Side-chain changes in a minibinder designed against a bacterial acyloxyacyl hydrolase

The target was a bacterial acyloxyacyl hydrolase, with the sequence: MLRLRLWTAMAICFSYCLPAISQGEGTVPTRYGIGFNYGMVYDPGNEIDFVQGCGFALFDYDAVWPHRAPEPLRFKVETDLGVITEPRTRAILSVNVLALYYLDWFRTATLRPYAEAGIGLIYTDFQAQGQGLRINFNPQAGLGADIDLGRGGLWFAALRAHHVSNAGLDEDNRGINSVVFSIGKYLP

The starting binder had the sequence: MKLSEKIKLIDKLMELIPEIALVHERMKERANSGDPDEEEMEEDFKEFVELVKKFAKIWTDAF

Structure prediction before any mutation:
């Protein structure tokens, strides 16, 4: 029962988020956004970069999980679609869930900093040397900020540590470590 | 490690996140009070550090 809750929540949230789900939450509204990711693989150090388009939904944490959570805590479900450009163009796709926590001690009129961490499933249409699987887990952690430009909209920028592994499900488990820069905009 | 065991670790992480956030919110509320008690703030900080250490251990074991 508990072991299926995460996957069930991911599937349910994914099914409702992508086609423009509009669902009101008590005091914390659900937000949707789109963005762009630029990833730089640094381990193995072989100059592999990737680019992705990103779509996400940001929920109140309490709306998704059966635990009481403070108001600044959010739950993000995101989908990333893109390509690895070297040595040949290859697909890199992922579906992720993340906890996102606003660091309101450092909030300004324009910036609302946050920390986020999460995991998902990532597909590449290649296997790096030492990878046993094309589908892997991609744990991530990072820092970012919402950027309130008033009439220019609500934007964000973030930097994440990004890891790809099968997490020991196969003995061939060469990890791939990247830094990912993200920029994007919340939808109205 | 089996997939079922890994899912259990992820569940523990998802439970632990709001606990860490709640302690942080309590620290913030106490720091912004007009007369914060230093012993209570130190106890809050110790609790926060313990929870973060637990999170880090589970994360490392899972990934």
């Amino acid at each position: 029962m508990l072991r299926l809750r995460l996957w069930t929540a991911m599937a349910i949230c994914f099914s409702y988020c992508l086609p423009a789900i509009s669902q009101g939450e008590g005091t914390v509204p659900t937000r949707y956004g789109i963005g762009f990711n630029y990833g730089m693989v640094y381990d193995p150090g072989n100059e592999i970069d990737f680019v992705q388009g990103c779509g996400f939904a940001l929920f109140d944490y309490d709306a998704v999980w059966p635990h009481r959570a403070p108001e600044p805590l959010r739950f993000k479900v995101e989908t990333d679609l893109g390509v690895i450009t070297e040595p040949r163009t290859r697909a890199i796709l992922s579906v992720n869930v993340l906890a996102l926590y606003y660091l309101d001690w450092f909030r300004t009129a324009t910036l609302r900093p946050y920390a986020e961490a999460g995991i998902g499933l990532i597909y590449t249409d290649f296997q790096a040397q030492g990878q046993g699987l094309r589908i892997n887990f991609n744990p991530q952690a990072g820092l970012g900020a919402d950027i309130d430009l008033g009439r220019g909209g609500l934007w964000f920028a973030a930097l994440r540590a990004h890891h790809v592994s099968n997490a020991g499900l196969d003995e061939d488990n060469r990890g791939i470590n990247s830094v990912v820069f993200s920029i994007g905009k919340y939808l109205p | 490690m089996k997939l079922s065991e890994k899912i259990k670790l992820i569940d523990k992480l998802m439970e632990l996140i709001p606990e860490i956030a709640l302690v942080h919110e309590r620290m913030k509320e106490r720091a912004n009070s007009g007369d914060p008690d230093e012993e209570e703030m130190e106890e809050d900080f110790k609790e926060f550090v313990e929870l973060v250490k637990k999170f880090a251990k589970i994360w490392t074991d899972a990934f």

All structures and shifts in binding were computed, and none was confirmed by measurement.

The first mutant, P18A, replaced a proline in the binder's first helix that lay against target Y61, H67 and A69. Due to P18A, the predicted interaction was reinforced, and the change was kept. A18 retained only Y61, while binder W59 gained target G118 and I119, and binder F63 gained F137. Alanine probably suited the helix better, since proline lacks the amide hydrogen needed for helical hydrogen bonding.

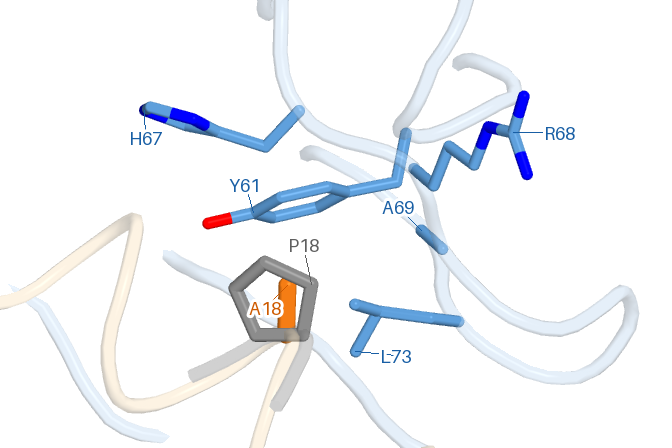
P18A beside target Y61, H67, R68, A69 and L73, with the old side chain gray, the new one orange and target residues blue. Throughout, dashed lines are the polar contacts of just the one model drawn; a bond that most other predictions lack is treated as absent in the text.

M14F altered a first-helix methionine that touched target Y61, W65 and F75 and hydrogen-bonded to Y61 through its backbone. The M14F variant, set against the running best, was a stronger predicted binder and replaced it. F14 preserved those contacts and also reached target V97, L98 and A99, suggesting that the ring covered this hydrophobic patch more fully.

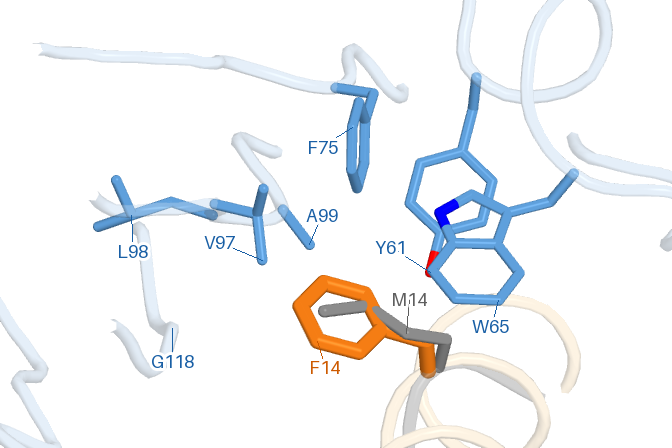
M14F among target Y61, W65, F75, V97, L98, A99 and G118.

D11V removed a first-helix aspartate that formed a salt bridge with target R5. The binder with D11V was predicted to be comparable to the running best and was not retained. V11 rested against target W65, so a nonpolar contact may have offset the lost charge pair.

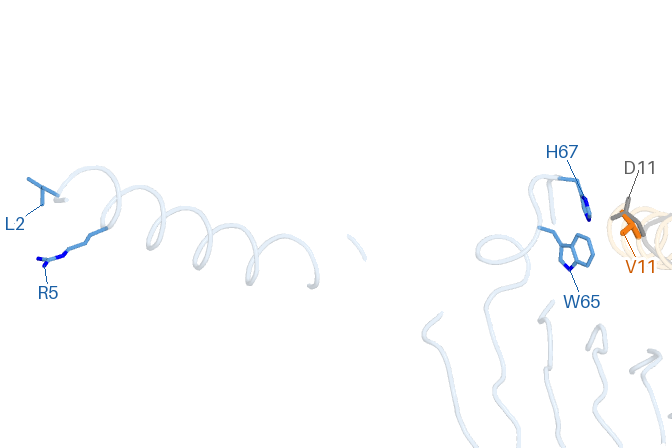
D11V near target L2, R5, W65 and H67.

F63H changed the binder's last residue, which contacted target I119 and A167. Taken on its own, F63H appeared to disfavor binding in the model and was discarded. H63 touched P139 instead, binder K6 lost its hydrogen bond to the target A167 backbone, and binder W59 lost target Q140. The polar ring may have fitted this largely nonpolar surface poorly.

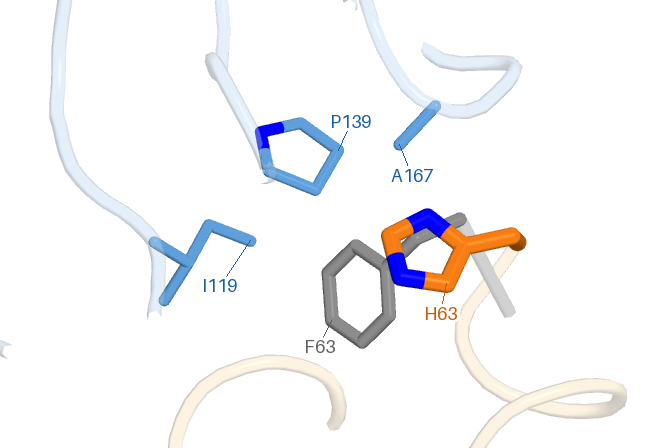
F63H with target I119, P139 and A167.

K8Q replaced a first-helix lysine lying against target L2. With K8Q, the predicted interaction was undisturbed, and the running best stood. Q8 made no lasting contact with the target, implying that the L2 contact contributed little.

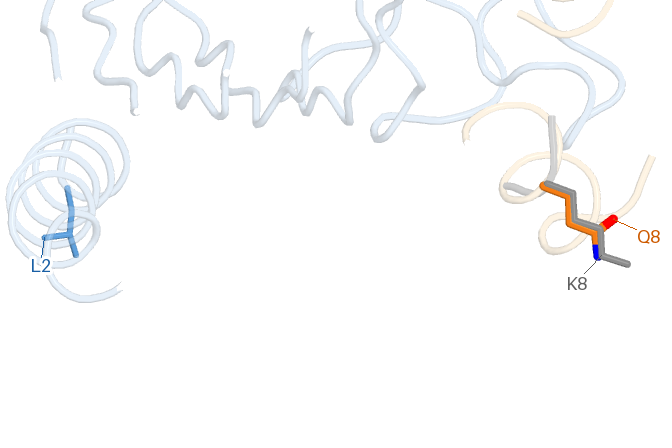
K8Q next to target L2.

L13P changed a first-helix leucine that only grazed target I119. The L13P variant was a far weaker predicted binder than the running best and was dropped. P13 had no persistent target contact. Binder D11 gained a hydrogen bond to target H67, but binder K6 and I10 lost A167 and I119, respectively. Proline probably distorted the helix and displaced these neighbors.

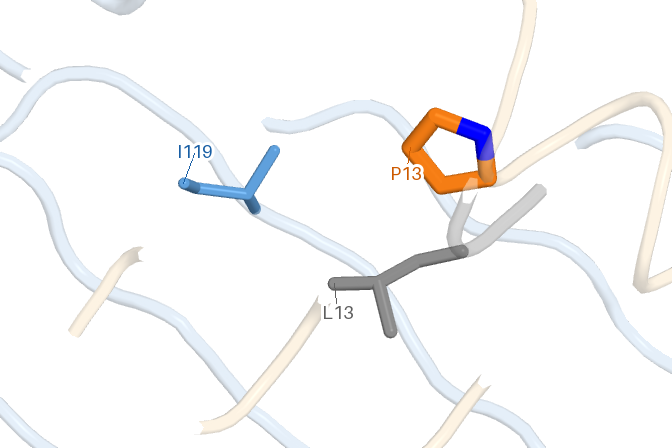
L13P near target I119.

A62M lengthened a second-helix residue in marginal contact with target A167. The binder with A62M was computed to be on a par with the running best, so A62 stayed. M62 merely brushed target I119 and A167, and binder K6 gained target L169. The position seemed too peripheral for extra bulk to matter.

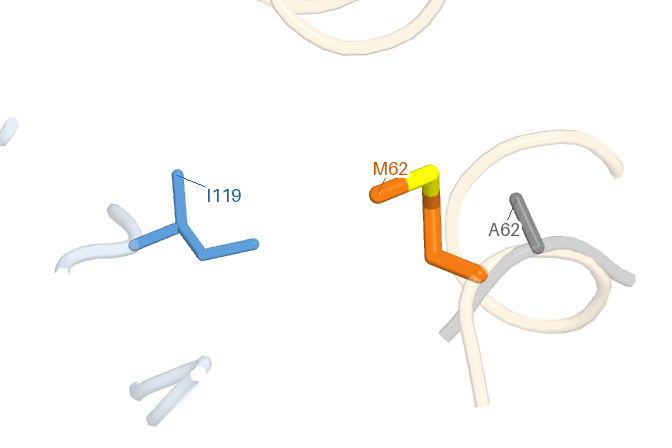
A62M near target I119.

A18G removed the methyl group that the binder set against target Y61. Taken on its own, A18G appeared binding-neutral in the model and was not adopted. G18 only skimmed target Y61, P70 and L73. The methyl contact was apparently dispensable, and close approach of the helix may have mattered more.

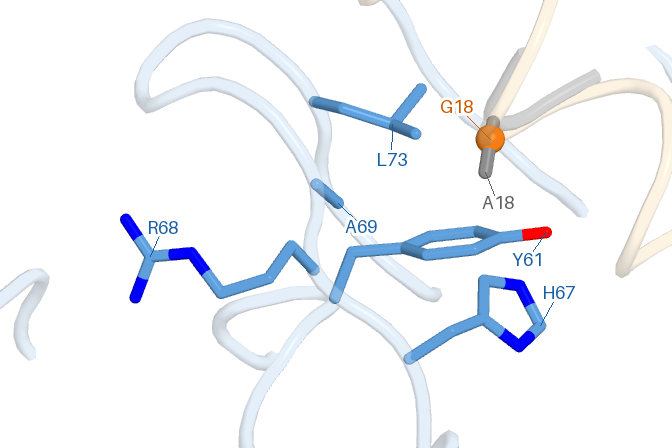
A18G beside target Y61, H67, R68, A69 and L73.

D11F put an aromatic ring in place of the aspartate paired with target R5. D11F left the predicted interaction essentially undisturbed and was set aside. Like valine, F11 leaned on target W65, and its larger surface brought no evident advantage over the salt bridge.

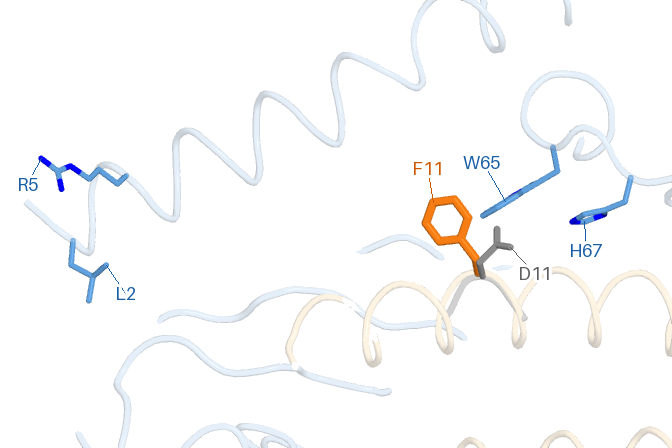
D11F near target L2, R5, W65 and H67.

E15D shortened a first-helix glutamate that lay against target H67. The E15D variant was predicted to bind more strongly than the running best and took its place. D15 kept H67 and added a hydrogen bond to target W65, while binder A18 regained H67 and binder F14 lost A99. The shorter side chain probably placed its carboxylate better for bonding to the tryptophan.

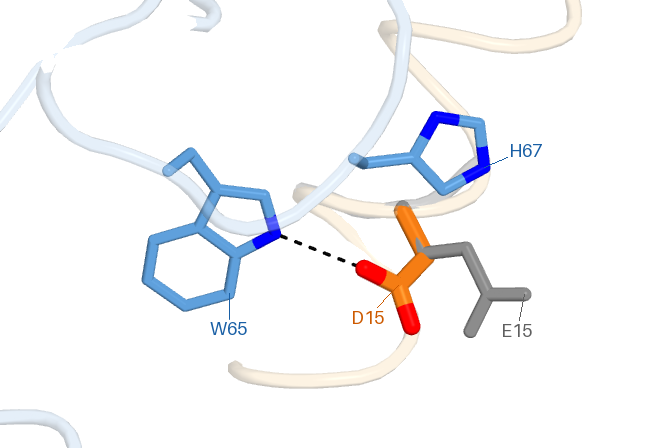
E15D with target W65 and H67.

F14M restored the original methionine where phenylalanine now touched target Y61, W65, F75, V97 and L98. The binder with F14M was a comparable predicted hit to the running best, and F14 was retained. M14 kept the backbone hydrogen bond to Y61 but lost V97 and L98, while binder W59 gained target G118 and I119, and binder F63 gained F137. Those gains may have compensated, so the earlier advantage of phenylalanine seemed to depend on context.

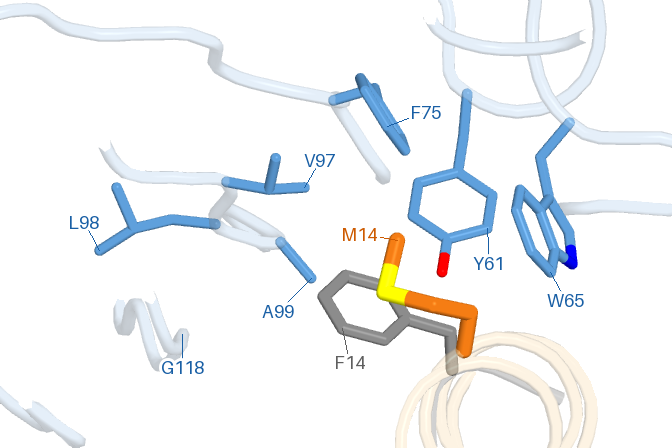
F14M among target Y61, W65, F75, V97, L98, A99 and G118.

F63T replaced the terminal phenylalanine, which at this stage contacted target I119 and P139. Taken on its own, F63T appeared neutral for predicted binding and was not carried forward. T63 kept P139 and formed a backbone hydrogen bond to target S165, and binder H24 gained target W105. These contacts may have made up for the ring. Because threonine was tolerated, polarity alone could not explain the histidine result, although the two were tested in different backgrounds.

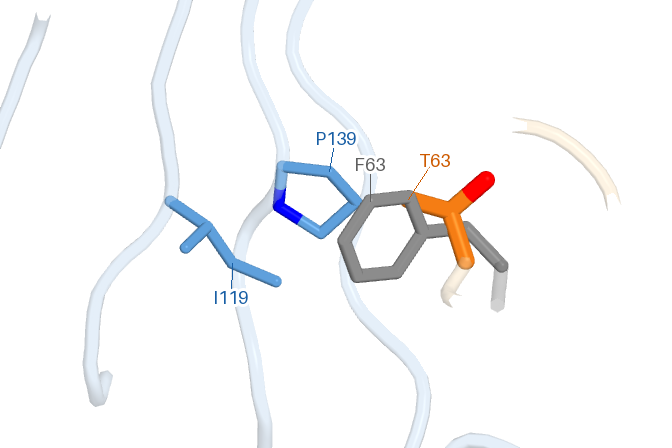
F63T with target I119 and P139.

A18V introduced a branched side chain where alanine touched target Y61 and H67. Due to A18V, the predicted interaction was severely undermined, and the mutant was rejected. V18 contacted Y61 and A69. Binder F14 lost its backbone hydrogen bond to Y61, and binder I7 and D11 lost target R3 and W65, respectively. New contacts from F14 to target A99 and from the F63 backbone to target H163 evidently did not compensate. Given the tolerance of alanine and glycine, valine was probably too bulky for this close approach.

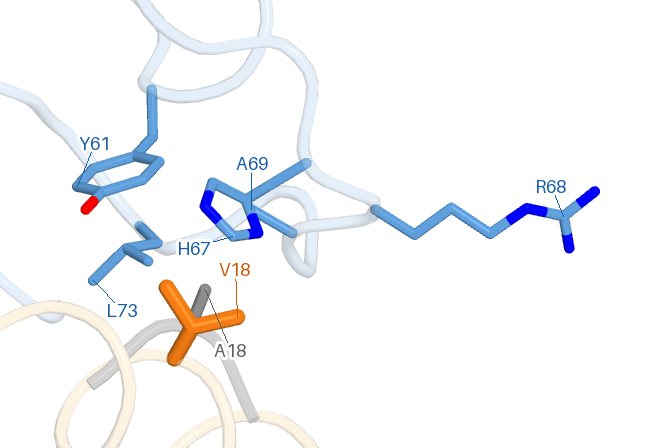
A18V beside target Y61, H67, R68, A69 and L73.

I7Y enlarged a first-helix residue resting on target R3. The I7Y variant was an equivalent predicted binder to the running best and was not kept. Y7 still lay against R3, while binder F63 gained target F137 and binder D11 lost its salt bridge to R5. The R3 contact seemed to accommodate either side chain.

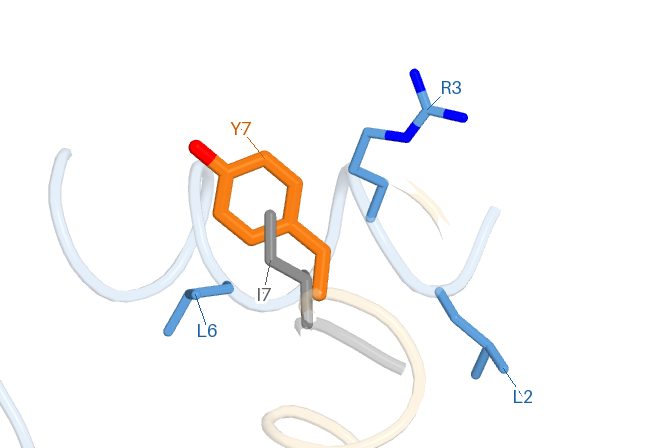
I7Y near target L2, R3 and L6.

E19D+A31I combined two first-helix changes, at a glutamate that grazed target H67 and an alanine with no regular target contact. The binder with E19D+A31I was a stronger predicted hit than the running best, and both changes were carried forward. D19 hydrogen-bonded to H67, and I31 lay against target W105. Binder H24 also gained a hydrogen bond to W105, and binder F14 and W59 gained target A99 and I119, respectively, although the D11 salt bridge to R5 was lost. The shorter acid and the added hydrophobic surface were both plausible contributors, but neither was tested alone.

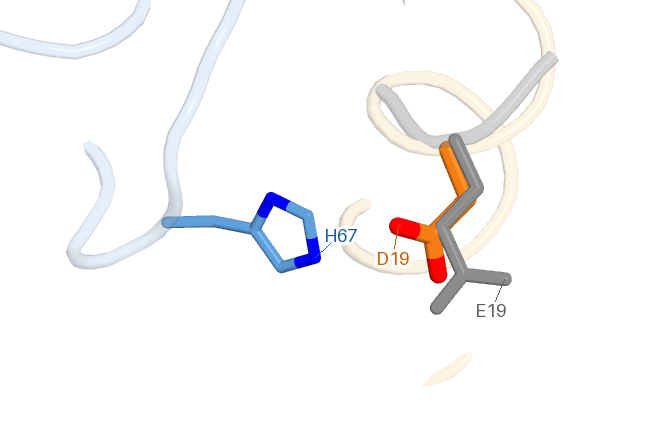
E19D, from the mutant E19D+A31I, beside target H67.

E25K reversed the charge of a first-helix glutamate that touched target P70, P72 and Y101 and hydrogen-bonded to Y101. Taken on its own, E25K appeared to disfavor modelled binding, so E25 stayed. K25 retained only P70, and binder H24 and I31 lost their hydrogen bond and contact, respectively, with target W105. Binder D11 gained contact with target R5, including a hydrogen bond to its backbone, and the F63 backbone bonded to target H163. Lysine cannot accept a hydrogen bond from the tyrosine hydroxyl, which probably loosened this end of the helix.

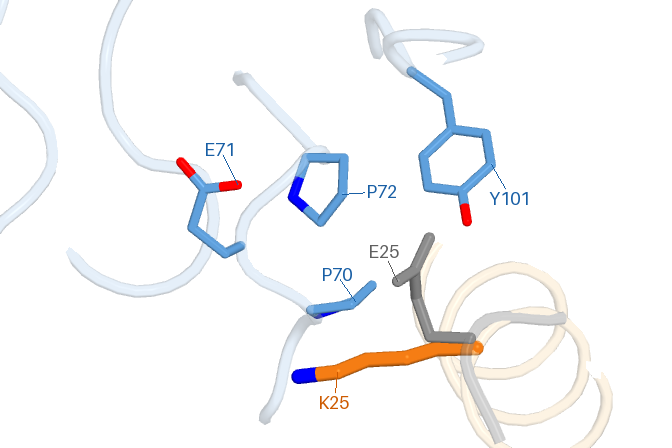
E25K with target P70, E71, P72 and Y101.

K8Q was tested again in the updated binder, where K8 still touched target L2. The predicted interaction was again undisturbed, and the change was not adopted. Q8 had no stable target contact, supporting a minor role for this position.

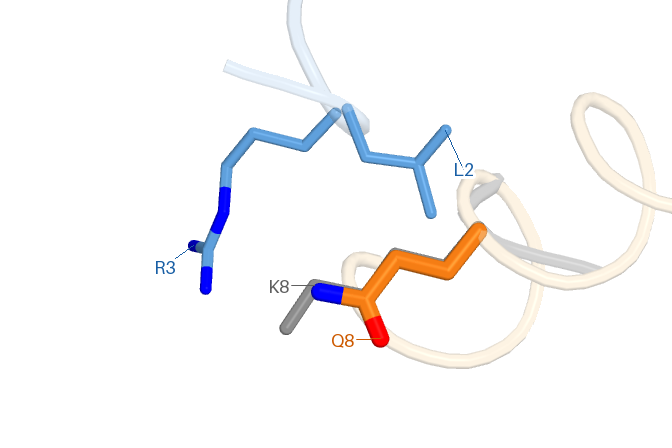
K8Q near target L2 and R3.

The best design overall carried M14F+E15D+P18A+E19D+A31I. It was predicted to bind far better than the starting binder, with a confidently modelled interface.

Its sequence was: MKLSEKIKLIDKLFDLIADIALVHERMKERINSGDPDEEEMEEDFKEFVELVKKFAKIWTDAF

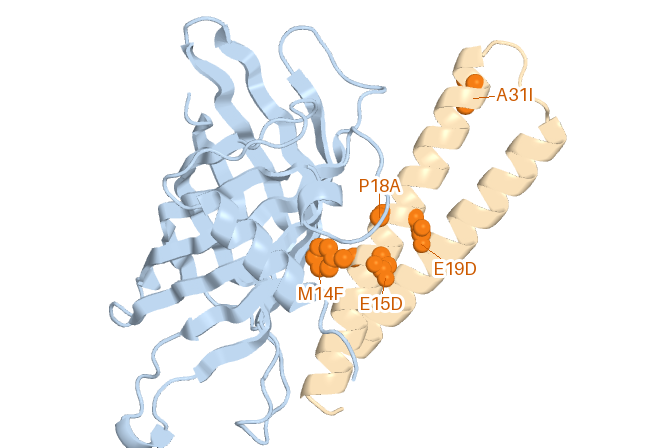
The final complex, with the target pale blue, the binder pale orange and side chains that differ from the start shown as orange spheres.

The predictions favored an unbroken first helix carrying most of the interface. Binder position 14 called for a large hydrophobic residue against target Y61, W65 and F75, with phenylalanine reaching furthest and methionine adequate in a later background. Position 18 needed to be small, either alanine or glycine. Aspartate was favored at 15, bonding to target W65 and, in the final model, forming a salt bridge with R5. Glutamate was favored at 25 against target Y101. Aspartate at 19, facing H67, and isoleucine at 31, facing W105, were supported only as a pair.

Binder I17, A21, H24 and W59 also contacted the target but were never varied. Positions 7, 8, 11 and 62 tolerated the changes tried, and position 63 accepted phenylalanine or threonine beside target P139. The predictions argued against proline at 13 or 18, valine at 18, lysine at 25 and histidine at 63, with proline at 13 and valine at 18 the most costly.